The target is a fibronectin type-III domain-containing protein from Photorhabdus.

Target sequence: MAQIQINPNQATDIYNNGNILIPSYQPHLGIKNVGLAPVKVSSHWAPPFGDYTQYSVIEVPPGEVGILLPPPNLIYFFKVTATNLSGFLTAKIEMEVGTHNTPPWK

Starting antibody Fv, with heavy (HC) and light (LC) chains each numbered sequentially: VH: DVQLKQSGPGLVQPSQSLSITCTVSGFSLTSYDVHWVRQSPGKGLEWLGVIFDKGGTLYNAAFISRLTISKDNSKSQVFFKMNSLQANDTGIYYCGRSTDDYYFDYWGQGTSVTVSS VL: DIQMTQTTSSLSASLGDRVTISCRASQDSKKRLNWYQQKPDGTVKLLIYYASKLHSGVPSRFSGSGSGTDYSLTISNLEQEDIATYFCQQVSDDTLTFGGGTKLEIK

Backbone model:
Amino acid sequence: MAQIQINPNQATDIYNNGNILIPSYQPHLGIKNVGLAPVKVSSHWAPPFGDYTQYSVIEVPPGEVGILLPPPNLIYFFKVTATNLSGFLTAKIEMEVGTHNTPPWK
Amino acid sequence: DVQLKQSGPGLVQPSQSLSITCTVSGFSLTSYDVHWVRQSPGKGLEWLGVIFDKGGTLYNAAFISRLTISKDNSKSQVFFKMNSLQANDTGIYYCGRSTDDYYFDYWGQGTSVTVSS
Amino acid sequence: DIQMTQTTSSLSASLGDRVTISCRASQDSKKRLNWYQQKPDGTVKLLIYYASKLHSGVPSRFSGSGSGTDYSLTISNLEQEDIATYFCQQVSDDTLTFGGGTKLEIK
């Protein structure tokens, strides 16, 4: 896959994982910004009957790679949202999923 | 005053590498992006790539396999290196400054490059 | 993906004339369209950015207009120093794209 496009000033979920009964460890995510628009990437977690709370956030400037670290805990619901910080350019990113212990890549 | 000054040889043998240094003054490479553009008889003006203020790079897909852009912020220098030059790489090579609006408010003087056959 | 077209590749005009150079984008540029002047010696300068904004130090006889896919550079009261090739440019999502240029000559 792997190219994700995000319209100006918009956000999209790029990773979702959840189980109401069985929590799990979540992976590292690698984000490569292959476009000219800056991107913010944020992770969120929720308990079985609660709202999402932000866990972490990184900025991934054009031409850079960011690694989003997972929470250390077992998580019931986890999502990662990418937000395009440009008002006029479509953002383009590539994502790879690692493991809880190991970031993706090279 | 903002200036971008280019250096580098004008004549290159086929299959050799081209190296151009863009030395900037009047601004910091940590606050501005520097792009490379070439002009050739066959394709006119062609964007080659950029090195961003924060250090990331993006390349035109047609050149990514043989182009490297790097910089030394403390020396105010941007380095352009393109490998495996052929006759159709003959042209004028420019560096240019931009911000995140991606227009070039100042250009280098150009480096005329001839790939002899 | 974005193509920039300057249909007129060469243009001759007299001193004092008003000339208009056109640029068409294959997609809506949202006024993020810029104009550059390349002198015969190869020197390149920004004239107009964001479709209509005059860059510092550029004579007021230069103006830009347009929206959507159609843009124009107008030069009023042509002077000898205006002999040059004029390029439009815009940014797409992962590249920058230039028009083919319009060479202006004075009769």

All structures and binding outcomes here are computational predictions, and none has been measured.

## Trial 1

Would I regret ordering HC L58I with LC R32Y?

Result: No, predicted binding improves, and this variant becomes the parent, the design to beat. HC Ile58 still lies against target Val34, Leu36 and Gly63 but leaves Gly35, and HC Phe52 loses target Leu36. LC Tyr32 meets target Phe88, as the arginine did. Pairing two aromatic rings may outweigh the losses, though neither mutation is tested alone.

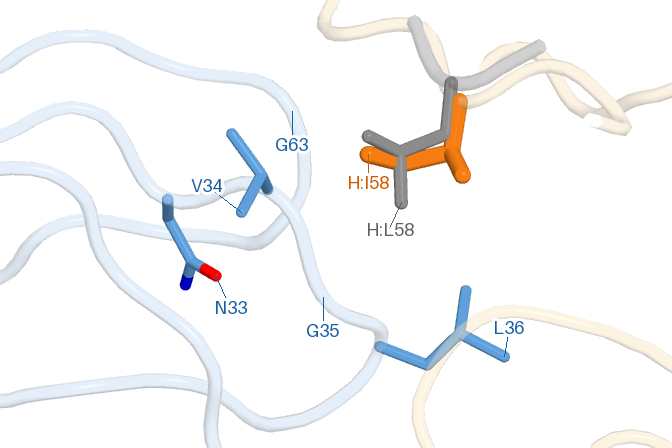
HC L58I near target Val34, Gly35, Leu36 and Gly63, with the old side chain gray, the new one orange and target residues blue. In every panel, a dashed line is a polar contact in that particular model; a bond that most other predictions lack is treated as absent in the text.

## Trial 2

Does HC F52M with LC S92G enhance affinity over the parent?

Result: Yes, computed affinity is enhanced, and both mutations carry forward. HC Met52 takes over the phenylalanine's contact with target Pro62, which HC Ile58 now reaches too. LC position 92 only grazes target Leu36 and Leu89, before and after. A flexible methionine may let its loop settle around the proline, but the glycine could also contribute.

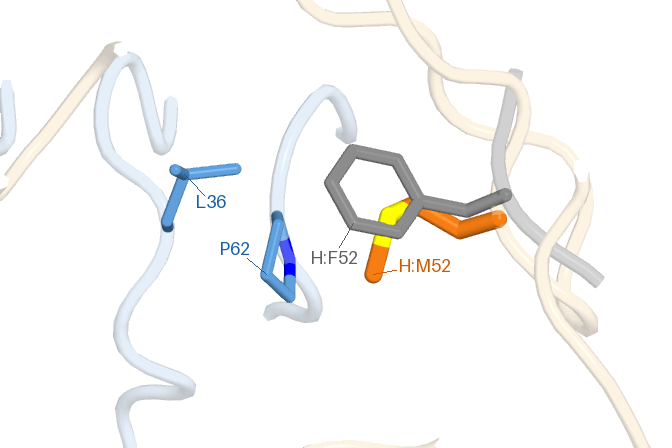
HC F52M beside target Leu36 and Pro62.

## Trial 3

True or false: a variant with LC G92L and D93N binds about as well as the parent?

Result: False; it is predicted to bind far worse. In the parent, LC Asp93 hydrogen-bonds to the backbones of target Leu36 and Thr90 and rests against Lys92. The variant cannot be placed reliably, so its contacts are unknown. Added bulk at LC 92 and lost charge near the target lysine are both plausible causes.

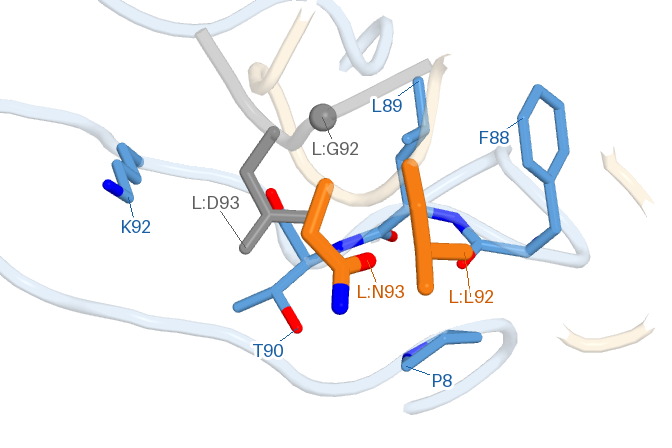
LC G92L and D93N laid onto the parent's pose, near target Phe88, Leu89, Thr90 and Lys92.

## Trial 4

What verdict would you give LC Y32G with LC D93L?

Result: Unfavourable; modelled binding drops sharply. LC Gly32 has no ring to offer target Phe88. LC Leu93 makes a backbone hydrogen bond with target Thr90 but lacks the aspartate's links to Leu36 and Lys92. HC Lys54 also leaves target Pro61, suggesting a disturbance across both chains.

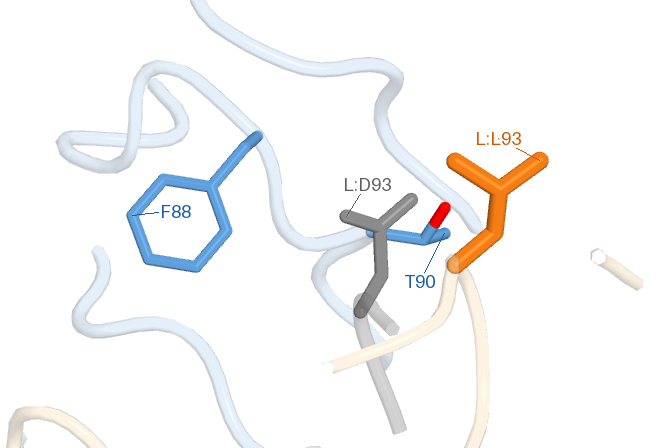
LC D93L with target Phe88 and Thr90, the parent laid onto the new pose.

## Trial 5

Is HC D33N with HC I58L worth synthesizing for tighter binding?

Result: Likely yes; predicted binding improves, making this the new parent. HC 33 has no lasting target contact in either form. The restored HC Leu58 covers the same target residues as the isoleucine it replaces: Val34, Gly35, Leu36, Pro62 and Gly63. The contacts do not explain the gain or show which mutation supplies it.

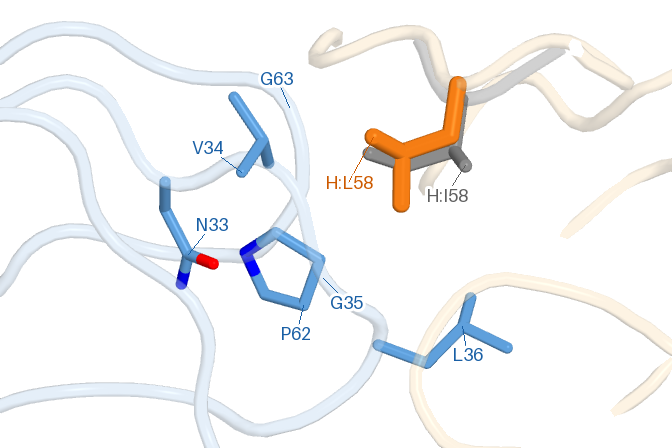
HC I58L among target Val34, Gly35, Leu36, Pro62 and Gly63.

## Trial 6

Would HC G56R with LC Y32I make binding worse or better?

Result: Much worse, by prediction. HC Arg56 forms a salt bridge with target Glu64, which the glycine only brushed, and LC Ile32 touches target Leu89 as well as Phe88. However, HC Leu58 loses target Gly35 and Leu36, and HC Lys54 loses Pro61. The new contacts apparently cannot make up for this lost packing or the missing aromatic ring.

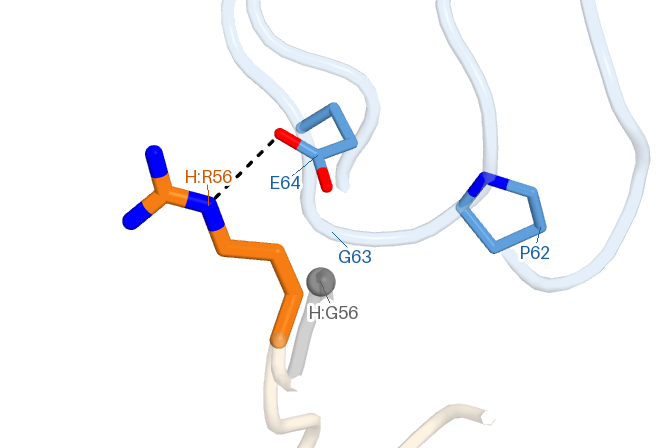
HC G56R beside target Pro62, Gly63 and Glu64.

## Trial 7

Is LC K30V with LC D93Q an order I would regret?

Result: Probably; binding is expected to weaken. The parent's LC Lys30 hydrogen-bonds to the backbone of target Phe88, which a valine side chain cannot do. LC Gln93 keeps the backbone bond with target Leu36 and gains a bond to Gln5, but gives up the Thr90 hydrogen bond and the Lys92 contact. A longer, neutral side chain may suit this spot less well than aspartate.

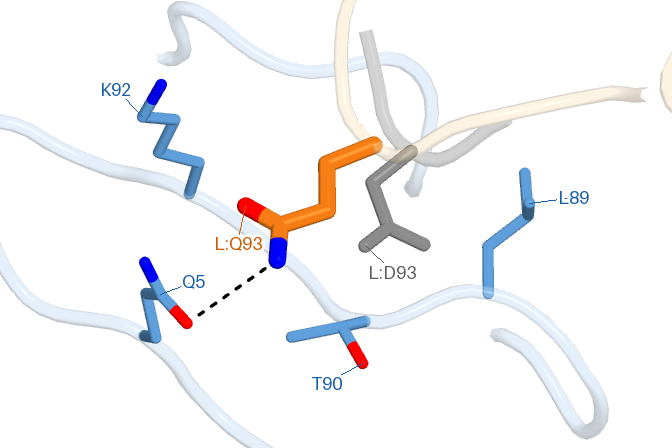
LC D93Q with target Gln5, Leu89, Thr90 and Lys92.

## Trial 8

Does HC Y102W with LC G92S raise affinity above the parent's?

Result: No, computed affinity is greatly diminished. HC Tyr102 hydrogen-bonds to the backbone of target Leu36 while nestling against Leu36 and Leu89. Tryptophan, bulkier and without a hydroxyl, retains only the Leu36 packing. LC Ser92 remains as peripheral as the glycine, and LC Lys30 loses its bond to target Phe88. The lost tyrosine is a likely cause, although serine also undoes part of trial 2.

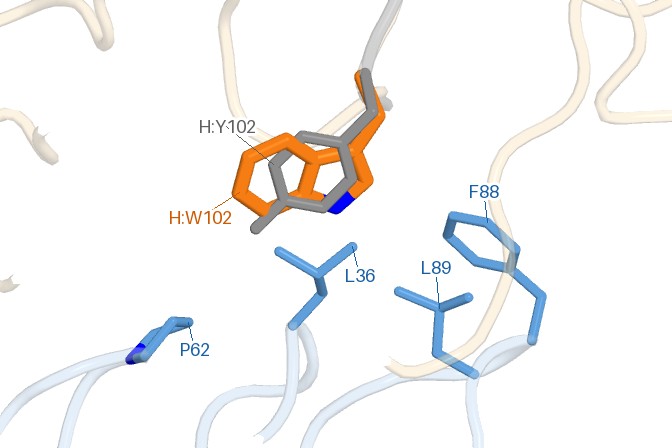
HC Y102W among target Leu36, Pro62, Phe88 and Leu89.

## Trial 9

True or false: HC G55K with HC T57S leaves binding about equal to the parent's?

Result: False; modelled binding is worse. Before and after, HC 55 only skims target Glu64 and HC 57 skims Gly63. The backbone of HC Gly56 even gains a hydrogen bond to target Glu64, so the contacts leave this decline unexplained.

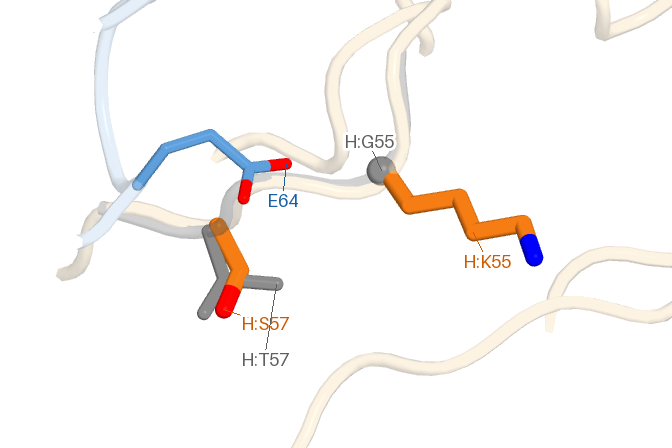
HC G55K and T57S near target Glu64.

## Trial 10

How would you judge HC T57N with LC D94S?

Result: Unfavourable; predicted binding falls steeply. In the parent, HC Thr57 hardly reaches the target, whereas LC Asp94 forms a salt bridge with target Lys92. Serine cannot supply that negative charge, a plausible reason for the fall, but the variant has no dependable pose to check.

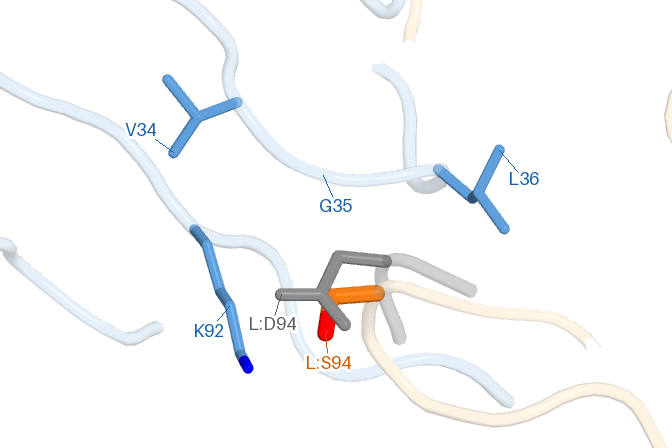
LC D94S laid onto the parent's pose, with target Val34, Gly35, Leu36 and Lys92.

## Trial 11

If tighter binding is the goal, is HC Y102F with LC K30I worth making?

Result: No, it is expected to bind far worse. HC Phe102 still meets target Leu36 and Leu89 but lacks the hydroxyl to bond with the Leu36 backbone. LC Ile30 likewise drops the bond to target Phe88, and LC Val91 leaves Phe88 and Leu89. Hydrophobic replacements seem a poor trade for groups that bond to the target's backbone.

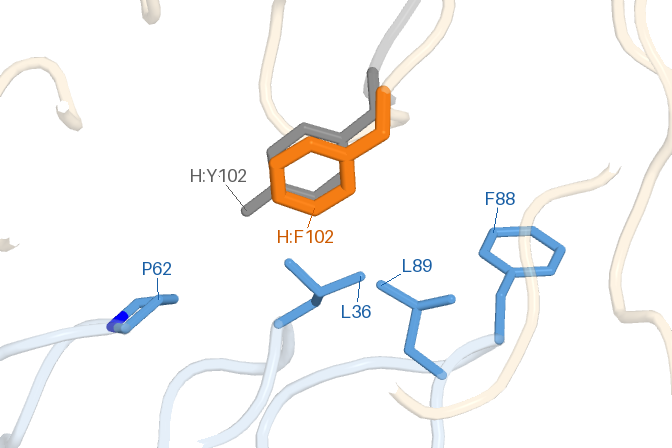
HC Y102F among target Leu36, Pro62, Phe88 and Leu89.

## Trial 12

Hypothetically, would HC L58F with HC Y102F bind worse or better?

Result: Far worse, as modelled. HC Phe58 reaches the same target residues as leucine, while HC Phe102 again lacks the hydrogen bond to target Leu36. LC Lys30 also loses its bond to target Phe88. Two large declines sharing Y102F suggest that the hydroxyl matters, though neither isolates it.

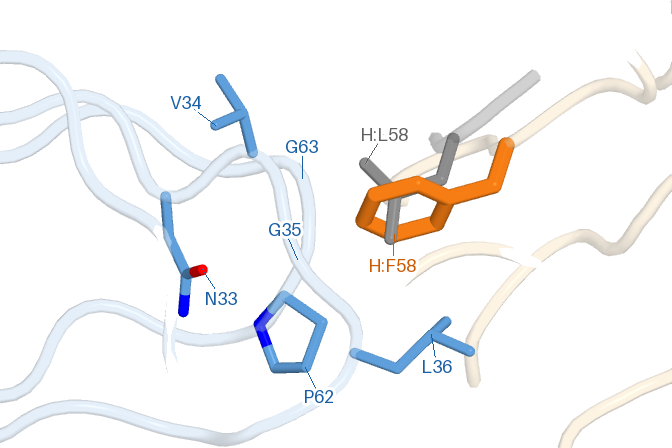
HC L58F among target Val34, Gly35, Leu36, Pro62 and Gly63.

## Trial 13

Would I be sorry to have ordered LC G92A with LC D93N?

Result: Probably; computed binding gets worse. LC Ala92 stays marginal, and LC Asn93 hydrogen-bonds to target Thr90 but loses Leu36 and Lys92. LC Asp94 also stops packing against that lysine. Asparagine is close to aspartate in shape, so the missing charge may matter, as may the flexibility lost with glycine.

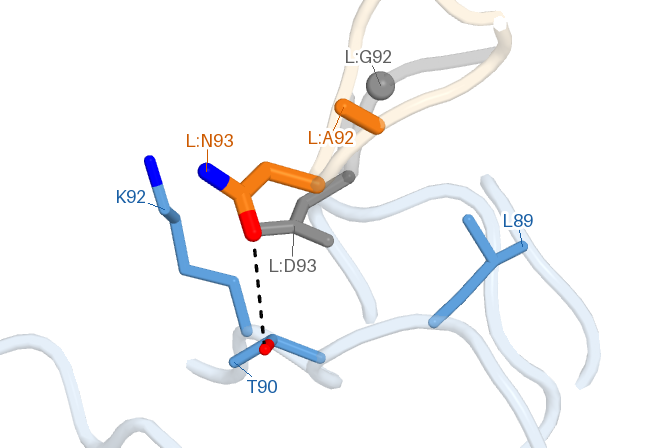
LC G92A and D93N beside target Leu89, Thr90 and Lys92.

## Trial 14

Does HC L58A with LC Y32Q show higher affinity than the parent?

Result: No, predicted affinity is much lower. HC Leu58 spans the target's Val34 to Leu36 and Pro62 to Gly63 stretches, but alanine only just reaches Leu36. LC Gln32 still touches target Phe88, without an aromatic face. Both mutations probably reduce the buried nonpolar surface.

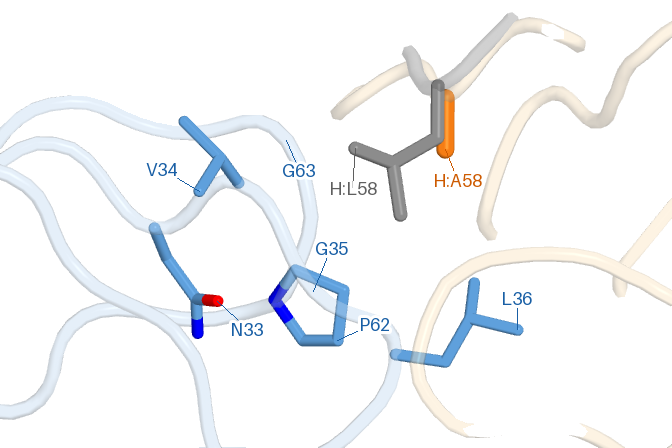
HC L58A with target Val34, Gly35, Leu36, Pro62 and Gly63.

## Trial 15

True or false: HC K54R with HC L58K binds much like the parent?

Result: False; it is computed to bind far worse. The parent's HC Lys54 leans on target Pro61, and HC Leu58 covers a largely nonpolar patch. Burying a lysine's charge there would probably be costly, but the variant's placement is too uncertain to tell.

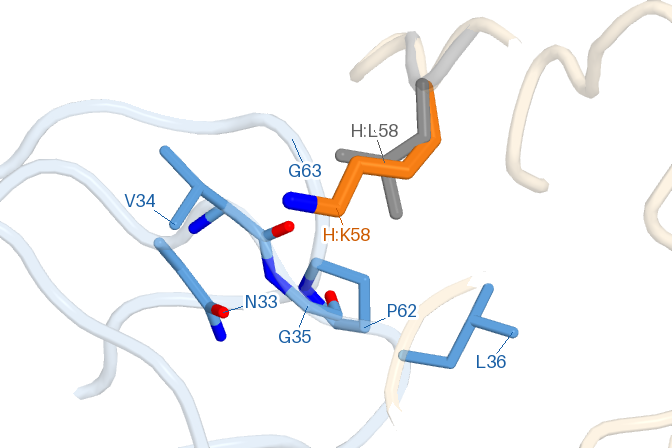
HC L58K laid onto the parent's pose, near target Val34, Gly35, Leu36, Pro62 and Gly63.

## Trial 16

What is your verdict on HC Y102R with LC Y32K?

Result: Unfavourable; expected binding goes down greatly, and no trustworthy pose emerges. In the parent, HC Tyr102 lies against target Leu36 and Leu89, and LC Tyr32 against Phe88. Flexible, positively charged side chains are presumably poor partners for these hydrophobic residues.

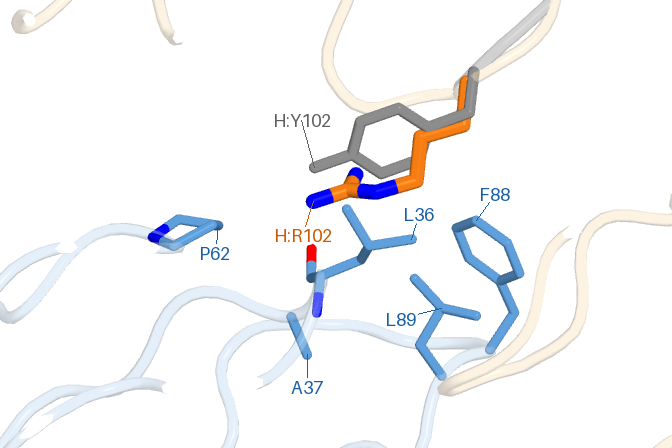
HC Y102R laid onto the parent's pose, near target Leu36, Ala37, Pro62, Phe88 and Leu89.

## Trial 17

Should I synthesize HC L58H with LC L96M to get tighter binding?

Result: No, predicted binding is far weaker. Of the leucine's target contacts, HC His58 keeps only Leu36, which LC 96 merely brushes in either form. LC Lys30 also loses its bond to target Phe88. Histidine's polar ring may fit the patch poorly, though the methionine cannot be ruled out.

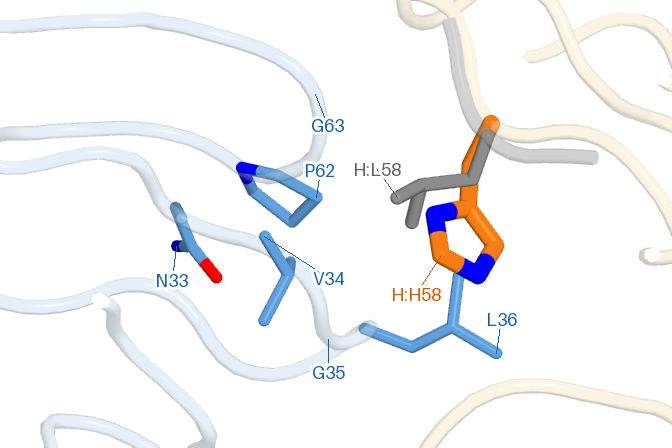
HC L58H with target Val34, Gly35, Leu36, Pro62 and Gly63.

## What the predictions favour

The best design is the parent from trial 5, predicted to bind far better than the start, with a confidently modelled interface. It carries HC D33N and F52M and LC R32Y and S92G, with HC 58 back at leucine.

Final sequence: VH: DVQLKQSGPGLVQPSQSLSITCTVSGFSLTSYNVHWVRQSPGKGLEWLGVIMDKGGTLYNAAFISRLTISKDNSKSQVFFKMNSLQANDTGIYYCGRSTDDYYFDYWGQGTSVTVSS VL: DIQMTQTTSSLSASLGDRVTISCRASQDSKKYLNWYQQKPDGTVKLLIYYASKLHSGVPSRFSGSGSGTDYSLTISNLEQEDIATYFCQQVGDDTLTFGGGTKLEIK

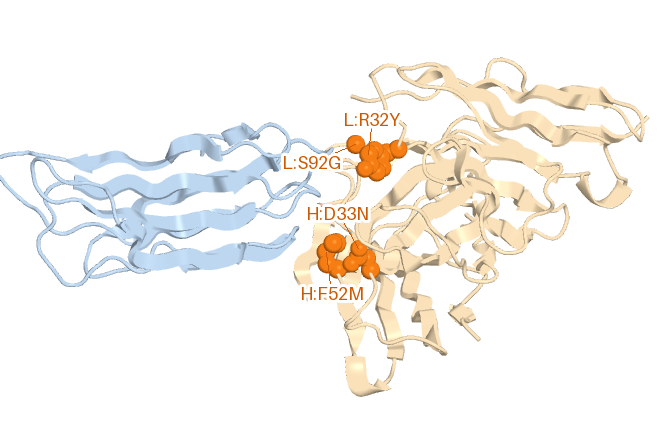
The final complex, with the target pale blue, the binder pale orange and side chains that differ from the start as orange spheres.

Because mutations come in pairs, preferences at single positions are inferences. The predictions favour nonpolar cover for the target's loops: leucine at HC 58 across Val34 to Leu36 and Pro62 to Gly63, methionine at HC 52 on Pro62, and the carbon chain of HC Lys54 on Pro61. LC Tyr32 supplies an aromatic partner for target Phe88, with LC Val91 against Phe88 and Leu89.

They also favour polar anchors. HC Tyr102 bonds to the backbone of target Leu36, LC Lys30 to that of Phe88, and LC Asp93 to those of Leu36 and Thr90, while LC Asp94 pairs with target Lys92. Glycine appears to suit LC 92.

The predictions argue against small, charged or aromatic residues at HC 58, replacing the tyrosine at HC 102 or LC 32, and neutralizing LC 93 or 94. A new contact with target Glu64 does not rescue any variant that gains one.